Shaping a minibinder against a Bacteroidota response regulator

The target is a DNA-binding response regulator from Bacteroidota, or possibly one domain of it: MIRILLIDDHPIISKGIQEMFRGRRDGVCLTCHTDTVDNAIRKFGEDRFNLVLLDLFLGSNSDPIDNIRRIKEAYPHSPVVIFSTESREIWKIKTLSAGADGYIEKVADAREIKQVLSGITQAFAERKKNAESATGRSPDKISVTKSDLILSDGQLEILRLMRKGCQQKEIAVLMDMKLSGVEKSLRQMREKLRVGTTIELVVKCIKIGLLP

The starting binder has 75 residues: SEIEREEFELIHDFIKALSRFYTRAMRYERWVEESARSGEYDEEEVERRLREILRDFAEEMEKLEEQFEEIERRR

Co-folded model of the target and the binder:
């Protein structure tokens, strides 16, 4: 059974979910909703859902990164997608680096949503394949070690600035490059690391140790 | 499989419906704030617009629940 857990404390979401459940249905429900990570862990076992939509900021004292860790620990087999009004790249990088499986802006268009979901589906299919093939075959195209990949000093500096949340235009100014040169360098790095987006590139580089 | 693809499309449609709901909700909240600040606040219109947003969302969700039930019958 496929269900979605939505963790969001915005009052209009509670009202919308209440309207949805007005004709209450036992045993068949696409969505479970709650307002905190504590409530989610208390109320729902992992057998109730296979996707978690997690709002980035849940109340004034909530640490978004800690929330991700707690959800991943409680629900290790469920993809966790951040669903937030926050659009700044630094938060996308921070949350994906902490273990989030995707990031969707609440006002994202349909194409952006589809791209994130497609990437999640592929990543979870690979995890299932690797678990079933625990006999030691590595995924050929994704197994890149630090020693197998050489990036120039300029490429590493572009990545460091992206990790700090600089936009490509800002990077071009800071490095005294044309914007097109920054874009070309990012494309070349994406091809080397076999990733589809610049955010995936930075996150993968952190995970394999190219960026501290 | 065909069921996994249908489940993917259902999840996609659900998140699109949430995104549309959030977009309308944020525009509505901004409109309420501007109405209050300008002194043109009309409680009946505020209630009417909120009910419309909630009703439209509930209708979208009911259609998605029907699709979910259909997929589960074929599982």
């Amino acid at each position: 059974m496929i269900r979605i857990l939505l963790i969001d404390d915005h009052p209009i979401i509670s009202k919308g979910i209440q309207e949805m459940f007005r004709g209450r249905r036992d045993g068949v429900c696409l969505t479970c909703h709650t307002d905190t990570v504590d409530n989610a862990i208390r109320k729902f076992g992992e057998d109730r859902f296979n996707l978690v939509l997690l709002d980035l900021f849940l109340g004034s004292n909530s640490d978004p990164i800690d929330n991700i860790r707690r959800i991943k620990e409680a629900y290790p087999h469920s993809p966790v997608v951040i669903f937030s009004t926050e659009s700044r790249e630094i938060w996308k990088i921070k949350t994906l680096s902490a273990g989030a499986d995707g990031y969707i802006e609440k006002v994202a268009d349909a194409r952006e949503i589809k791209q994130v979901l497609s990437g999640i589906t592929q990543a979870f299919a690979e995890r299932k394949k690797n678990a079933e093939s625990a006999t030691g075959r590595s995924p050929d195209k994704i197994s890149v070690t630090k020693s197998d990949l050489i990036l120039s000093d300029g490429q590493l500096e572009i990545l460091r600035l992206m990790r700090k949340g600089c936009q490509q235009k800002e990077i071009a100014v800071l490095m005294d490059m044309k914007l097109s040169g920054v874009e070309k360098s990012l494309r070349q790095m994406r091809e080397k690391l076999r990733v589809g987006t610049t955010i995936e590139l930075v996150v993968k580089c952190i995970k394999i140790g190219l960026l501290p | 499989s065909e069921i996994e693809r249908e489940e993917f499309e259902l999840i996609h449609d659900f998140i699109k419906a949430l995104s549309r709901f959030y977009t309308r909700a944020m525009r509505y909240e901004r409109w309420v704030e501007e109405s209050a600040r300008s002194g043109e606040y009309d409680e009946e219109e505020v209630e009417r617009r909120l009910r419309e947003i909630l009703r439209d969302f509930a209708e979208e969700m009911e259609k998605l629940e029907e699709q979910f039930e259909e997929i589960e019958r074929r599982r």

The site is largely hydrophobic. The binder's first helix lies across target strand residues I4, L6, L51, L53 and F83, flanked by helical I113 and L117. Its second helix runs from target I12 past M20 to L30 and the N-terminus. Structures and binding effects here are all model predictions, so experiments might show something different. Each variant is compared with the incumbent, the best design so far.

We begin with E33→R, a charge reversal at a first-helix residue with no stable hold on the target. On this prediction, the swap would make binding no different. The arginine finds no lasting partner either, which probably explains the indifference, and the starting design stays.

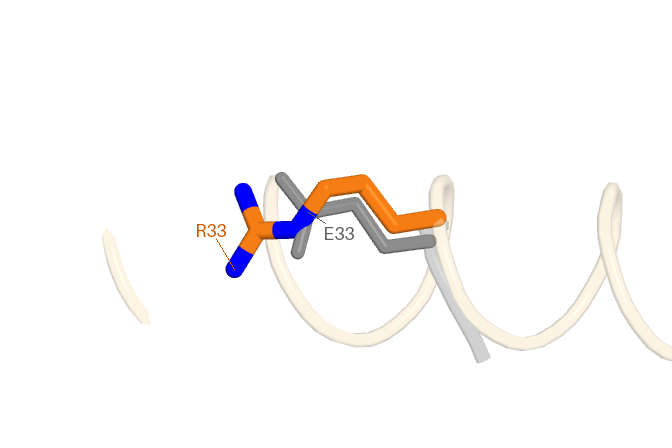
E33→R, with no target residue near enough to draw; close-ups show old side chains in gray, new ones in orange and target residues in blue. Dashes in these pictures mark polar contacts in a single prediction; the description keeps to bonds found in a majority of the models.

Next come L10→E and L18→V together. Binder L10 rests against target L30, and L18 against target L6 and F83. This variant should bind far less tightly than the incumbent, and it cannot be placed reliably on the target. A charge beside a leucine and a shorter side chain over the strands could each be costly, but the pair doesn't separate them.

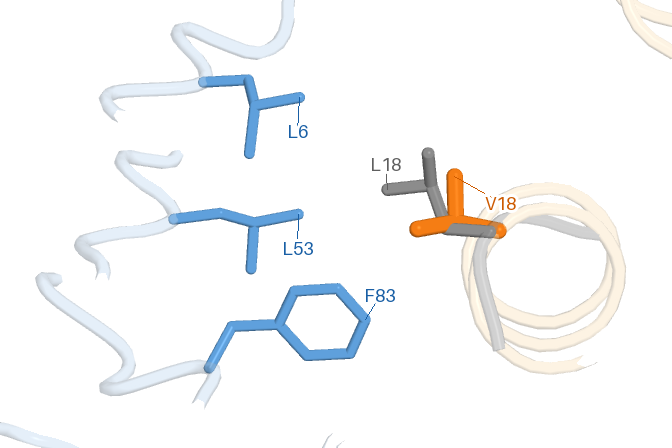
L18→V near target L6, L53 and F83, with the variant laid onto the earlier design's pose.

F8→L is paired with S19→V. Binder F8 lies along target K114, L117 and S118, while S19 hydrogen-bonds to the target backbone at K106 and A108. The change seems to do nothing to predicted binding. The leucine only grazes target L117 and T121, and the valine trades the hydrogen bonds for packing against target F83, K106 and V107. Gains and losses may cancel, and neither swap is kept.

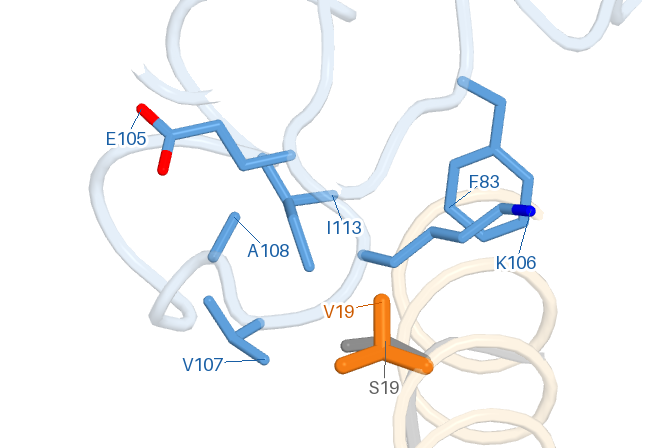
S19→V among target F83, E105, K106, V107, A108 and I113.

The binder is then altered by R75→K, at its last residue, which just brushes target I2. Its predicted grip stays as it was. Lysine keeps both the charge and the glancing contact, so there is little reason for a difference, and R75 remains.

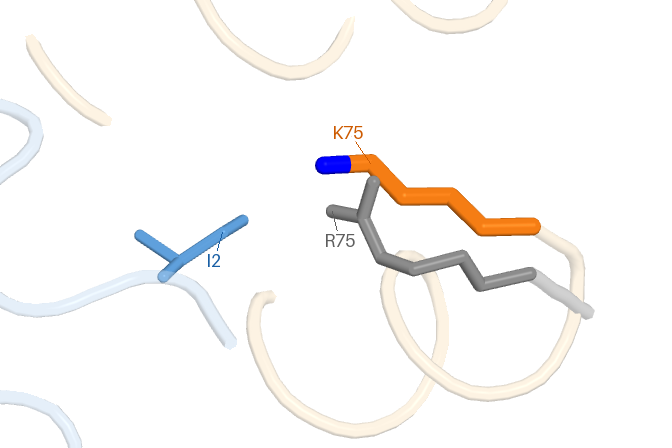
R75→K beside target I2.

F14→Q replaces a ring that sits against target I4 and T31. On this prediction, the swap would make binding much weaker, with no convincing bound arrangement left. Since this is a single swap, the loss belongs to position 14. Most likely a polar amide cannot stand in for a broad hydrophobic face over the target's strands.

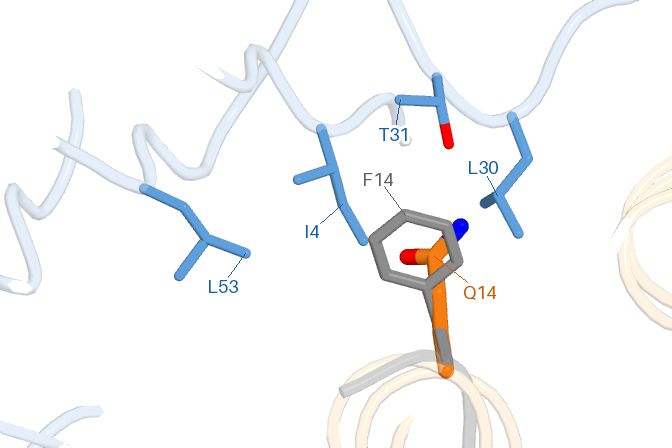
F14→Q near target I4, L30, T31 and L53, with the variant laid onto the earlier design's pose.

In the second helix, F57→M changes the residue covering target G16. The variant should bind about as well as the incumbent. Methionine reaches target I13 and I17 as well as G16, but binder F21 loses target I12 and I13. A flexible hydrophobe apparently serves here, redistributing the packing without improving it, so F57 stays.

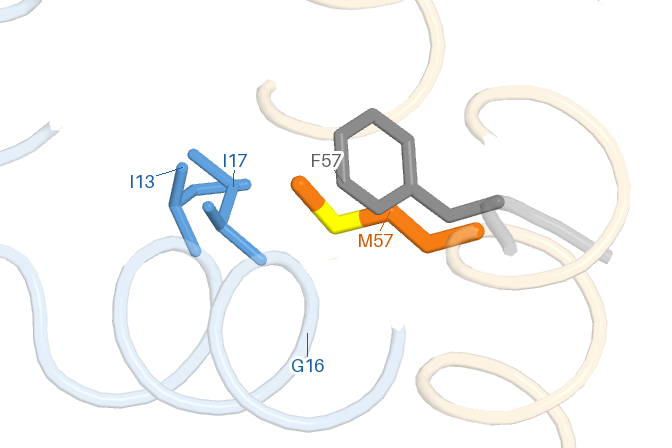
F57→M against target I13, G16 and I17.

L18→Y comes with F68→L. Binder L18 meets target L6 and F83, and F68 spreads over target M1, I2, V28 and L30. The change seems to hurt predicted binding badly, leaving no trustworthy pose. Tyrosine may be too bulky and polar for the leucine's place, though the smaller side chain at 68 could contribute.

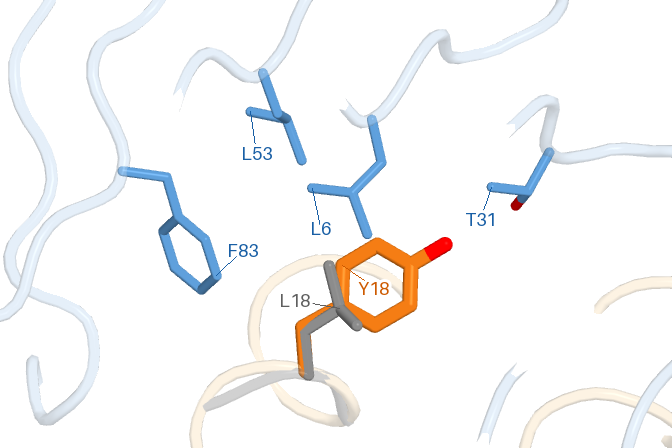
L18→Y near target L6, T31, L53 and F83, with the variant laid onto the earlier design's pose.

With E69→Q, the binder is altered at a glutamate that forms a salt bridge to target R25. Its modelled grip is essentially unchanged. The bridge is gone and glutamine merely skims target V28, suggesting that this ion pair is worth little, as is common where water competes. The incumbent stands.

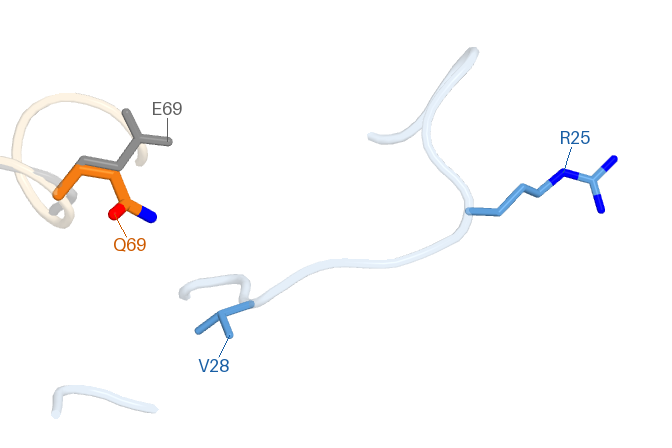
E69→Q with target R25 and V28.

F21→E changes the ring lying over target I12, I13 and G16. On this prediction, the swap would make binding far weaker, and the binder has no dependable position on the target. Glycine leaves room on a helix for a flat ring to settle. A carboxylate there would presumably pay to shed its water with no charge to meet it.

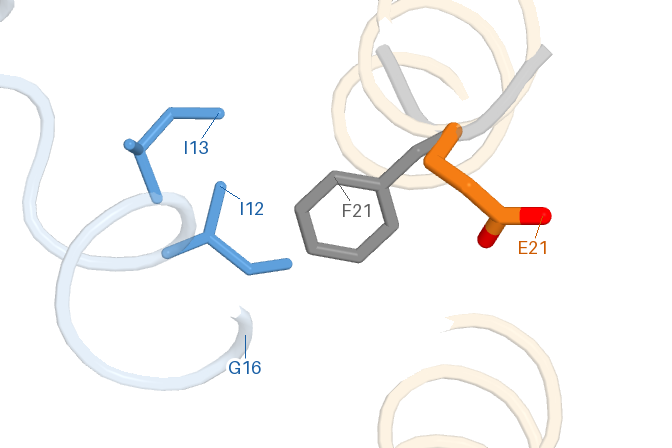
F21→E near target I12, I13 and G16, with the variant laid onto the earlier design's pose.

H12→V and I15→V are made together. Binder H12 hydrogen-bonds to the backbone of target A110 and touches I113, K114 and L117; binder I15 reaches target L51, L53, I104, I113 and L117. This variant should bind more tightly, and it becomes the incumbent. Both valines touch less: V12 keeps target K114 and L117, and V15 keeps target I113 and L117. Elsewhere, binder E9 gains a salt bridge to target K114, binder K16 meets target I113, and binder F57 meets target M20. Smaller side chains may let the helix seat differently, but neither swap can claim the gain alone.

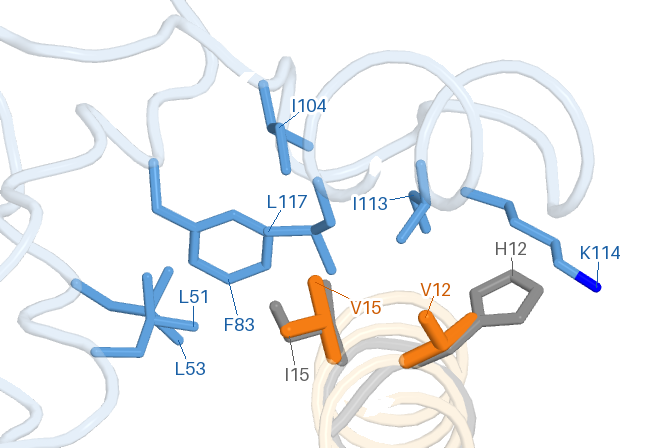
I15→V and H12→V with target L51, L53, F83, I104, I113, K114 and L117.

On that double-valine background, R20→K changes a residue with no persistent target contact. The swap seems to do nothing to computed binding. Lysine is equally unengaged and carries the same charge, so the result is unsurprising, and R20 stays.

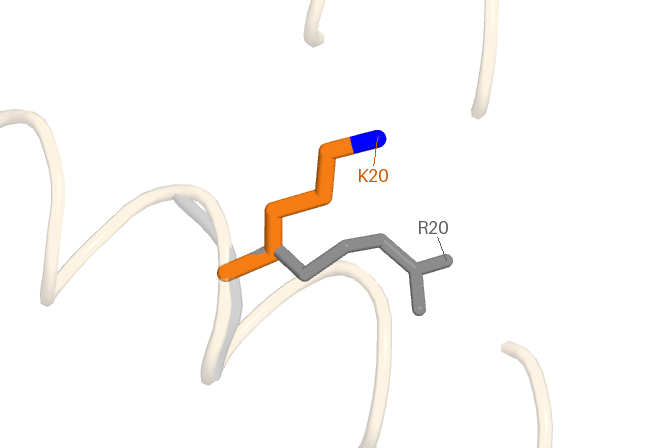
R20→K, with no target residue close enough to be drawn.

The binder is next altered by F68→N, where the ring now touches target M1, I2 and V28. Its predicted grip is tightened, and this swap joins the two valines in the incumbent. Asparagine stays against target M1 and I2 and adds a hydrogen bond to the I2 backbone. Binder I11, F14 and V15 also pick up target I2, L30 and L53, respectively. The likely lesson is that backbone at the target's N-terminus rewards a small polar partner more than a large hydrophobic cover.

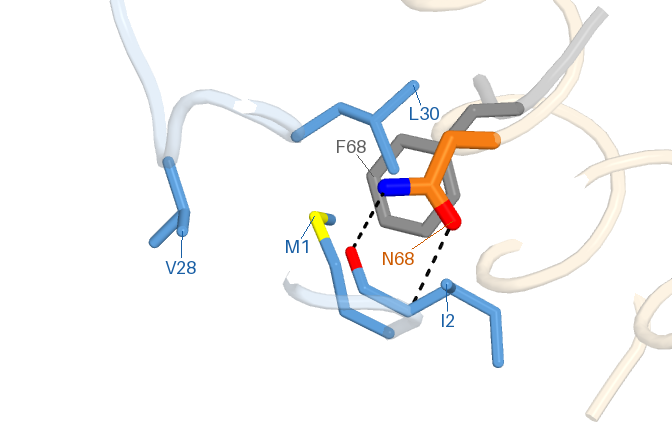
F68→N with target M1, I2, V28 and L30.

L18→V returns, this time with Y28→L. Binder L18 still contacts target L6 and F83, while Y28 only grazes target I12. On this prediction, the pair would make binding much weaker. Valine retains target F83 but loses L6, and L28 makes no lasting contact. Every variant that replaces L18 has fared very poorly, which points toward a need for leucine's reach and shape, although each carried a second swap.

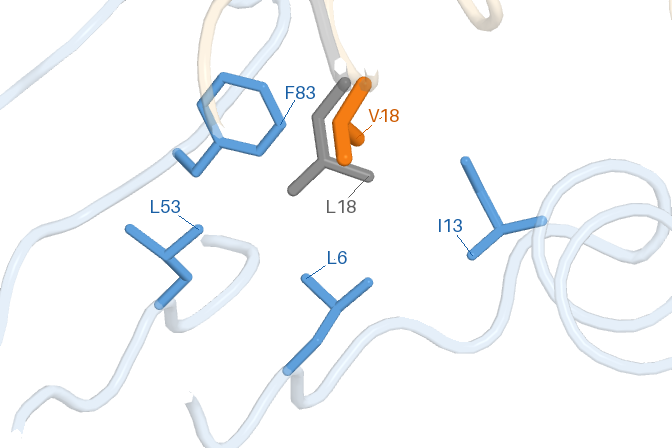
L18→V with target L6, I13, L53 and F83.

Y22→H is combined with L64→F. In the incumbent, Y22 lies against target H10, I13, T85 and K106, and L64 brushes target L30. The variant should bind less tightly. Histidine keeps only target K106, phenylalanine finds no steady partner, and binder V15 and L50 lose target L53 and I12. Either swap might be responsible, and both are dropped.

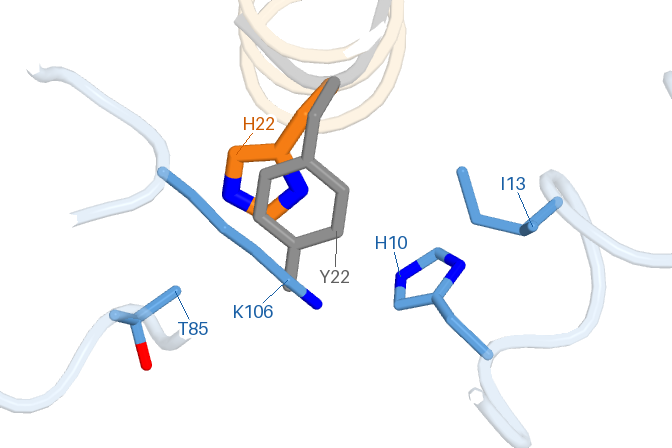
Y22→H with target H10, I13, T85 and K106.

A58→D changes a small second-helix residue that sits against target E19. The swap seems to hurt predicted binding. Aspartate loses that contact and only skims target M20. The first helix's contacts shift too, with binder L10, I11 and F14 picking up target C29 while contacts to target I2 and I4 are lost. Repulsion between the new carboxylate and target E19 is a plausible cause.

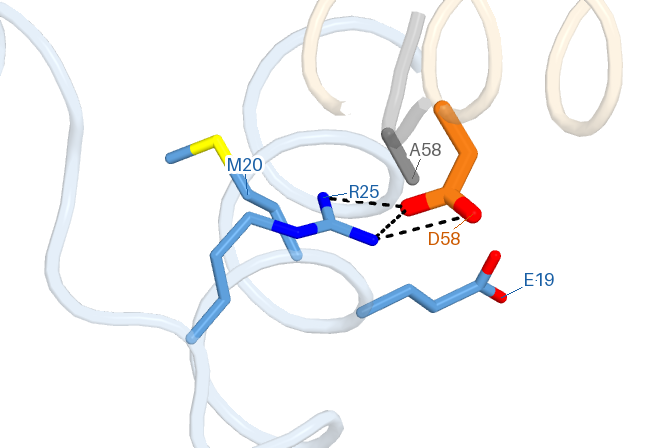
A58→D with target E19, M20 and R25.

The binder is altered by N68→L, at the asparagine that touches target M1 and hydrogen-bonds to the backbone of target I2. Its predicted grip is loosened, so N68 stays. Leucine contacts target I2 and L30 but cannot make the hydrogen bond. Asparagine has now outdone both a large hydrophobe and one near its own size, which argues that the amide matters.

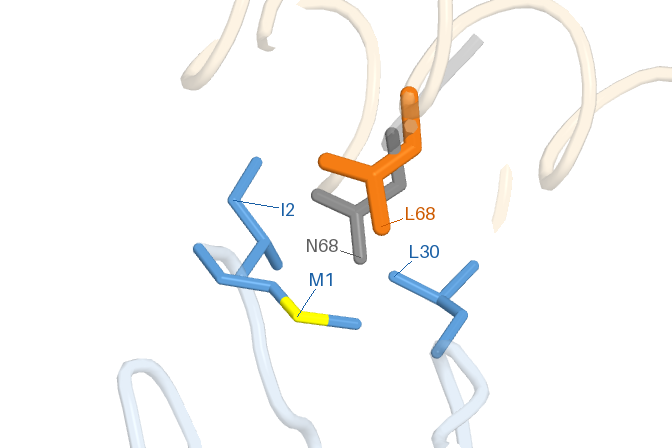
N68→L with target M1, I2 and L30.

V15→M is tried with K16→Y. Binder V15 touches target L53, I113 and L117, and K16 lies against target A110 and I113. On this prediction, the pair would leave binding about the same. Methionine extends to target L51, F83 and I104, and tyrosine adds target D109, while binder V12, F21 and N68 lose target L117, G16 and M1, respectively. Extra bulk here may cost fit elsewhere, and the incumbent is retained.

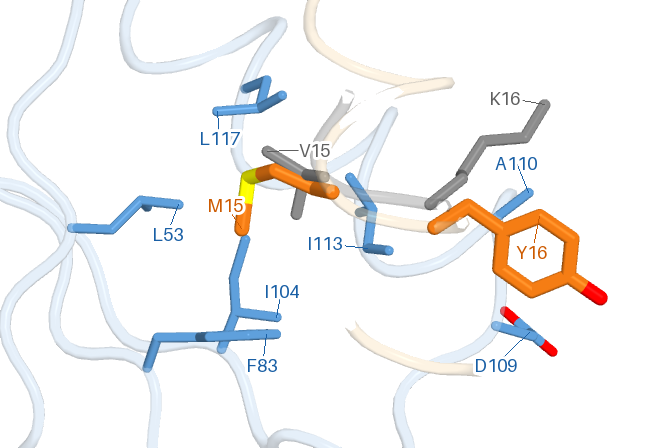
V15→M and K16→Y with target L53, F83, I104, D109, A110, I113 and L117.

Y22→V replaces the ring that meets target H10, I13, T85 and K106. This variant should bind about as well as the incumbent, which stays. Valine keeps only target K106, just as histidine did, so the ring's other contacts look dispensable. Their loss alone therefore doesn't explain the earlier Y22→H and L64→F result; histidine itself or the phenylalanine may have been the problem.

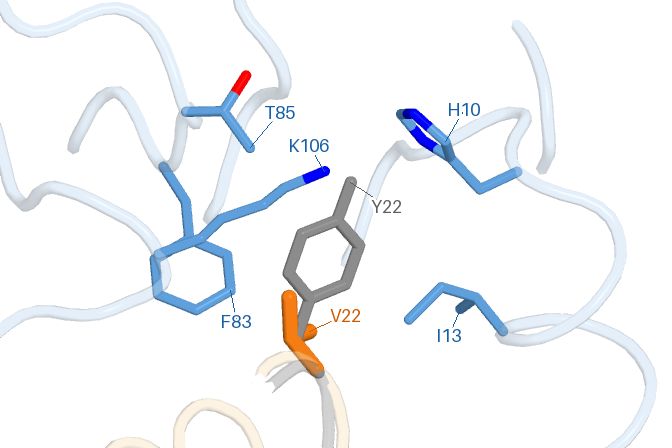
Y22→V with target H10, I13, F83, T85 and K106.

The best design overall carries H12→V, I15→V and F68→N. It is predicted to bind far better than the start, with a confidently modelled interface: SEIEREEFELIVDFVKALSRFYTRAMRYERWVEESARSGEYDEEEVERRLREILRDFAEEMEKLEEQNEEIERRR

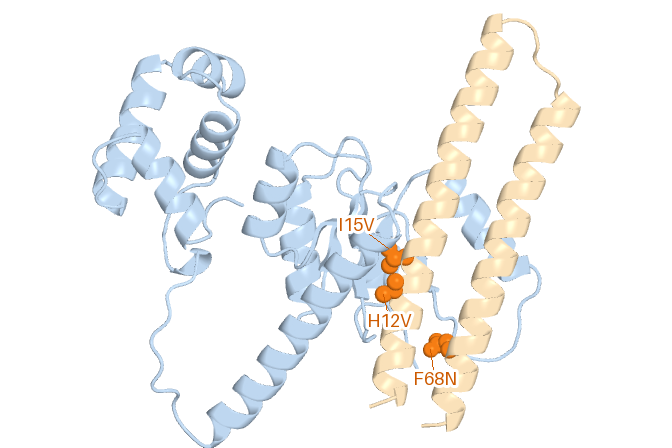
The final complex, with the target pale blue, the binder pale orange and side chains that differ from the start as orange spheres.

For this target, the predictions favor a hydrophobic first-helix face. Keep binder F14 over target I4, L30, T31 and L53, and binder F21 over target I12, I13 and G16; the polar replacement tried at each was ruinous in the model. Leucine is the safest choice at binder 18, against target L6 and F83, though that evidence comes from paired swaps. Near target I113, K114 and L117, valines at binder 12 and 15 are favored as a pair, and more bulk at 15 and 16 brings no predicted gain.

On the second helix, the predictions favor asparagine over a hydrophobe at binder 68, where it can bond to the backbone of target I2. Binder 57 accepts phenylalanine or methionine, while 58 is best left as alanine, with no acid facing target E19. The tyrosine at binder 22 and the salt bridge from binder 69 appear optional, and the swaps tried at binder 20, 33 and 75 offer nothing. Above all, avoid adding charge or polarity over the hydrophobic center, and don't assume that a side chain touching more of the target will improve predicted binding.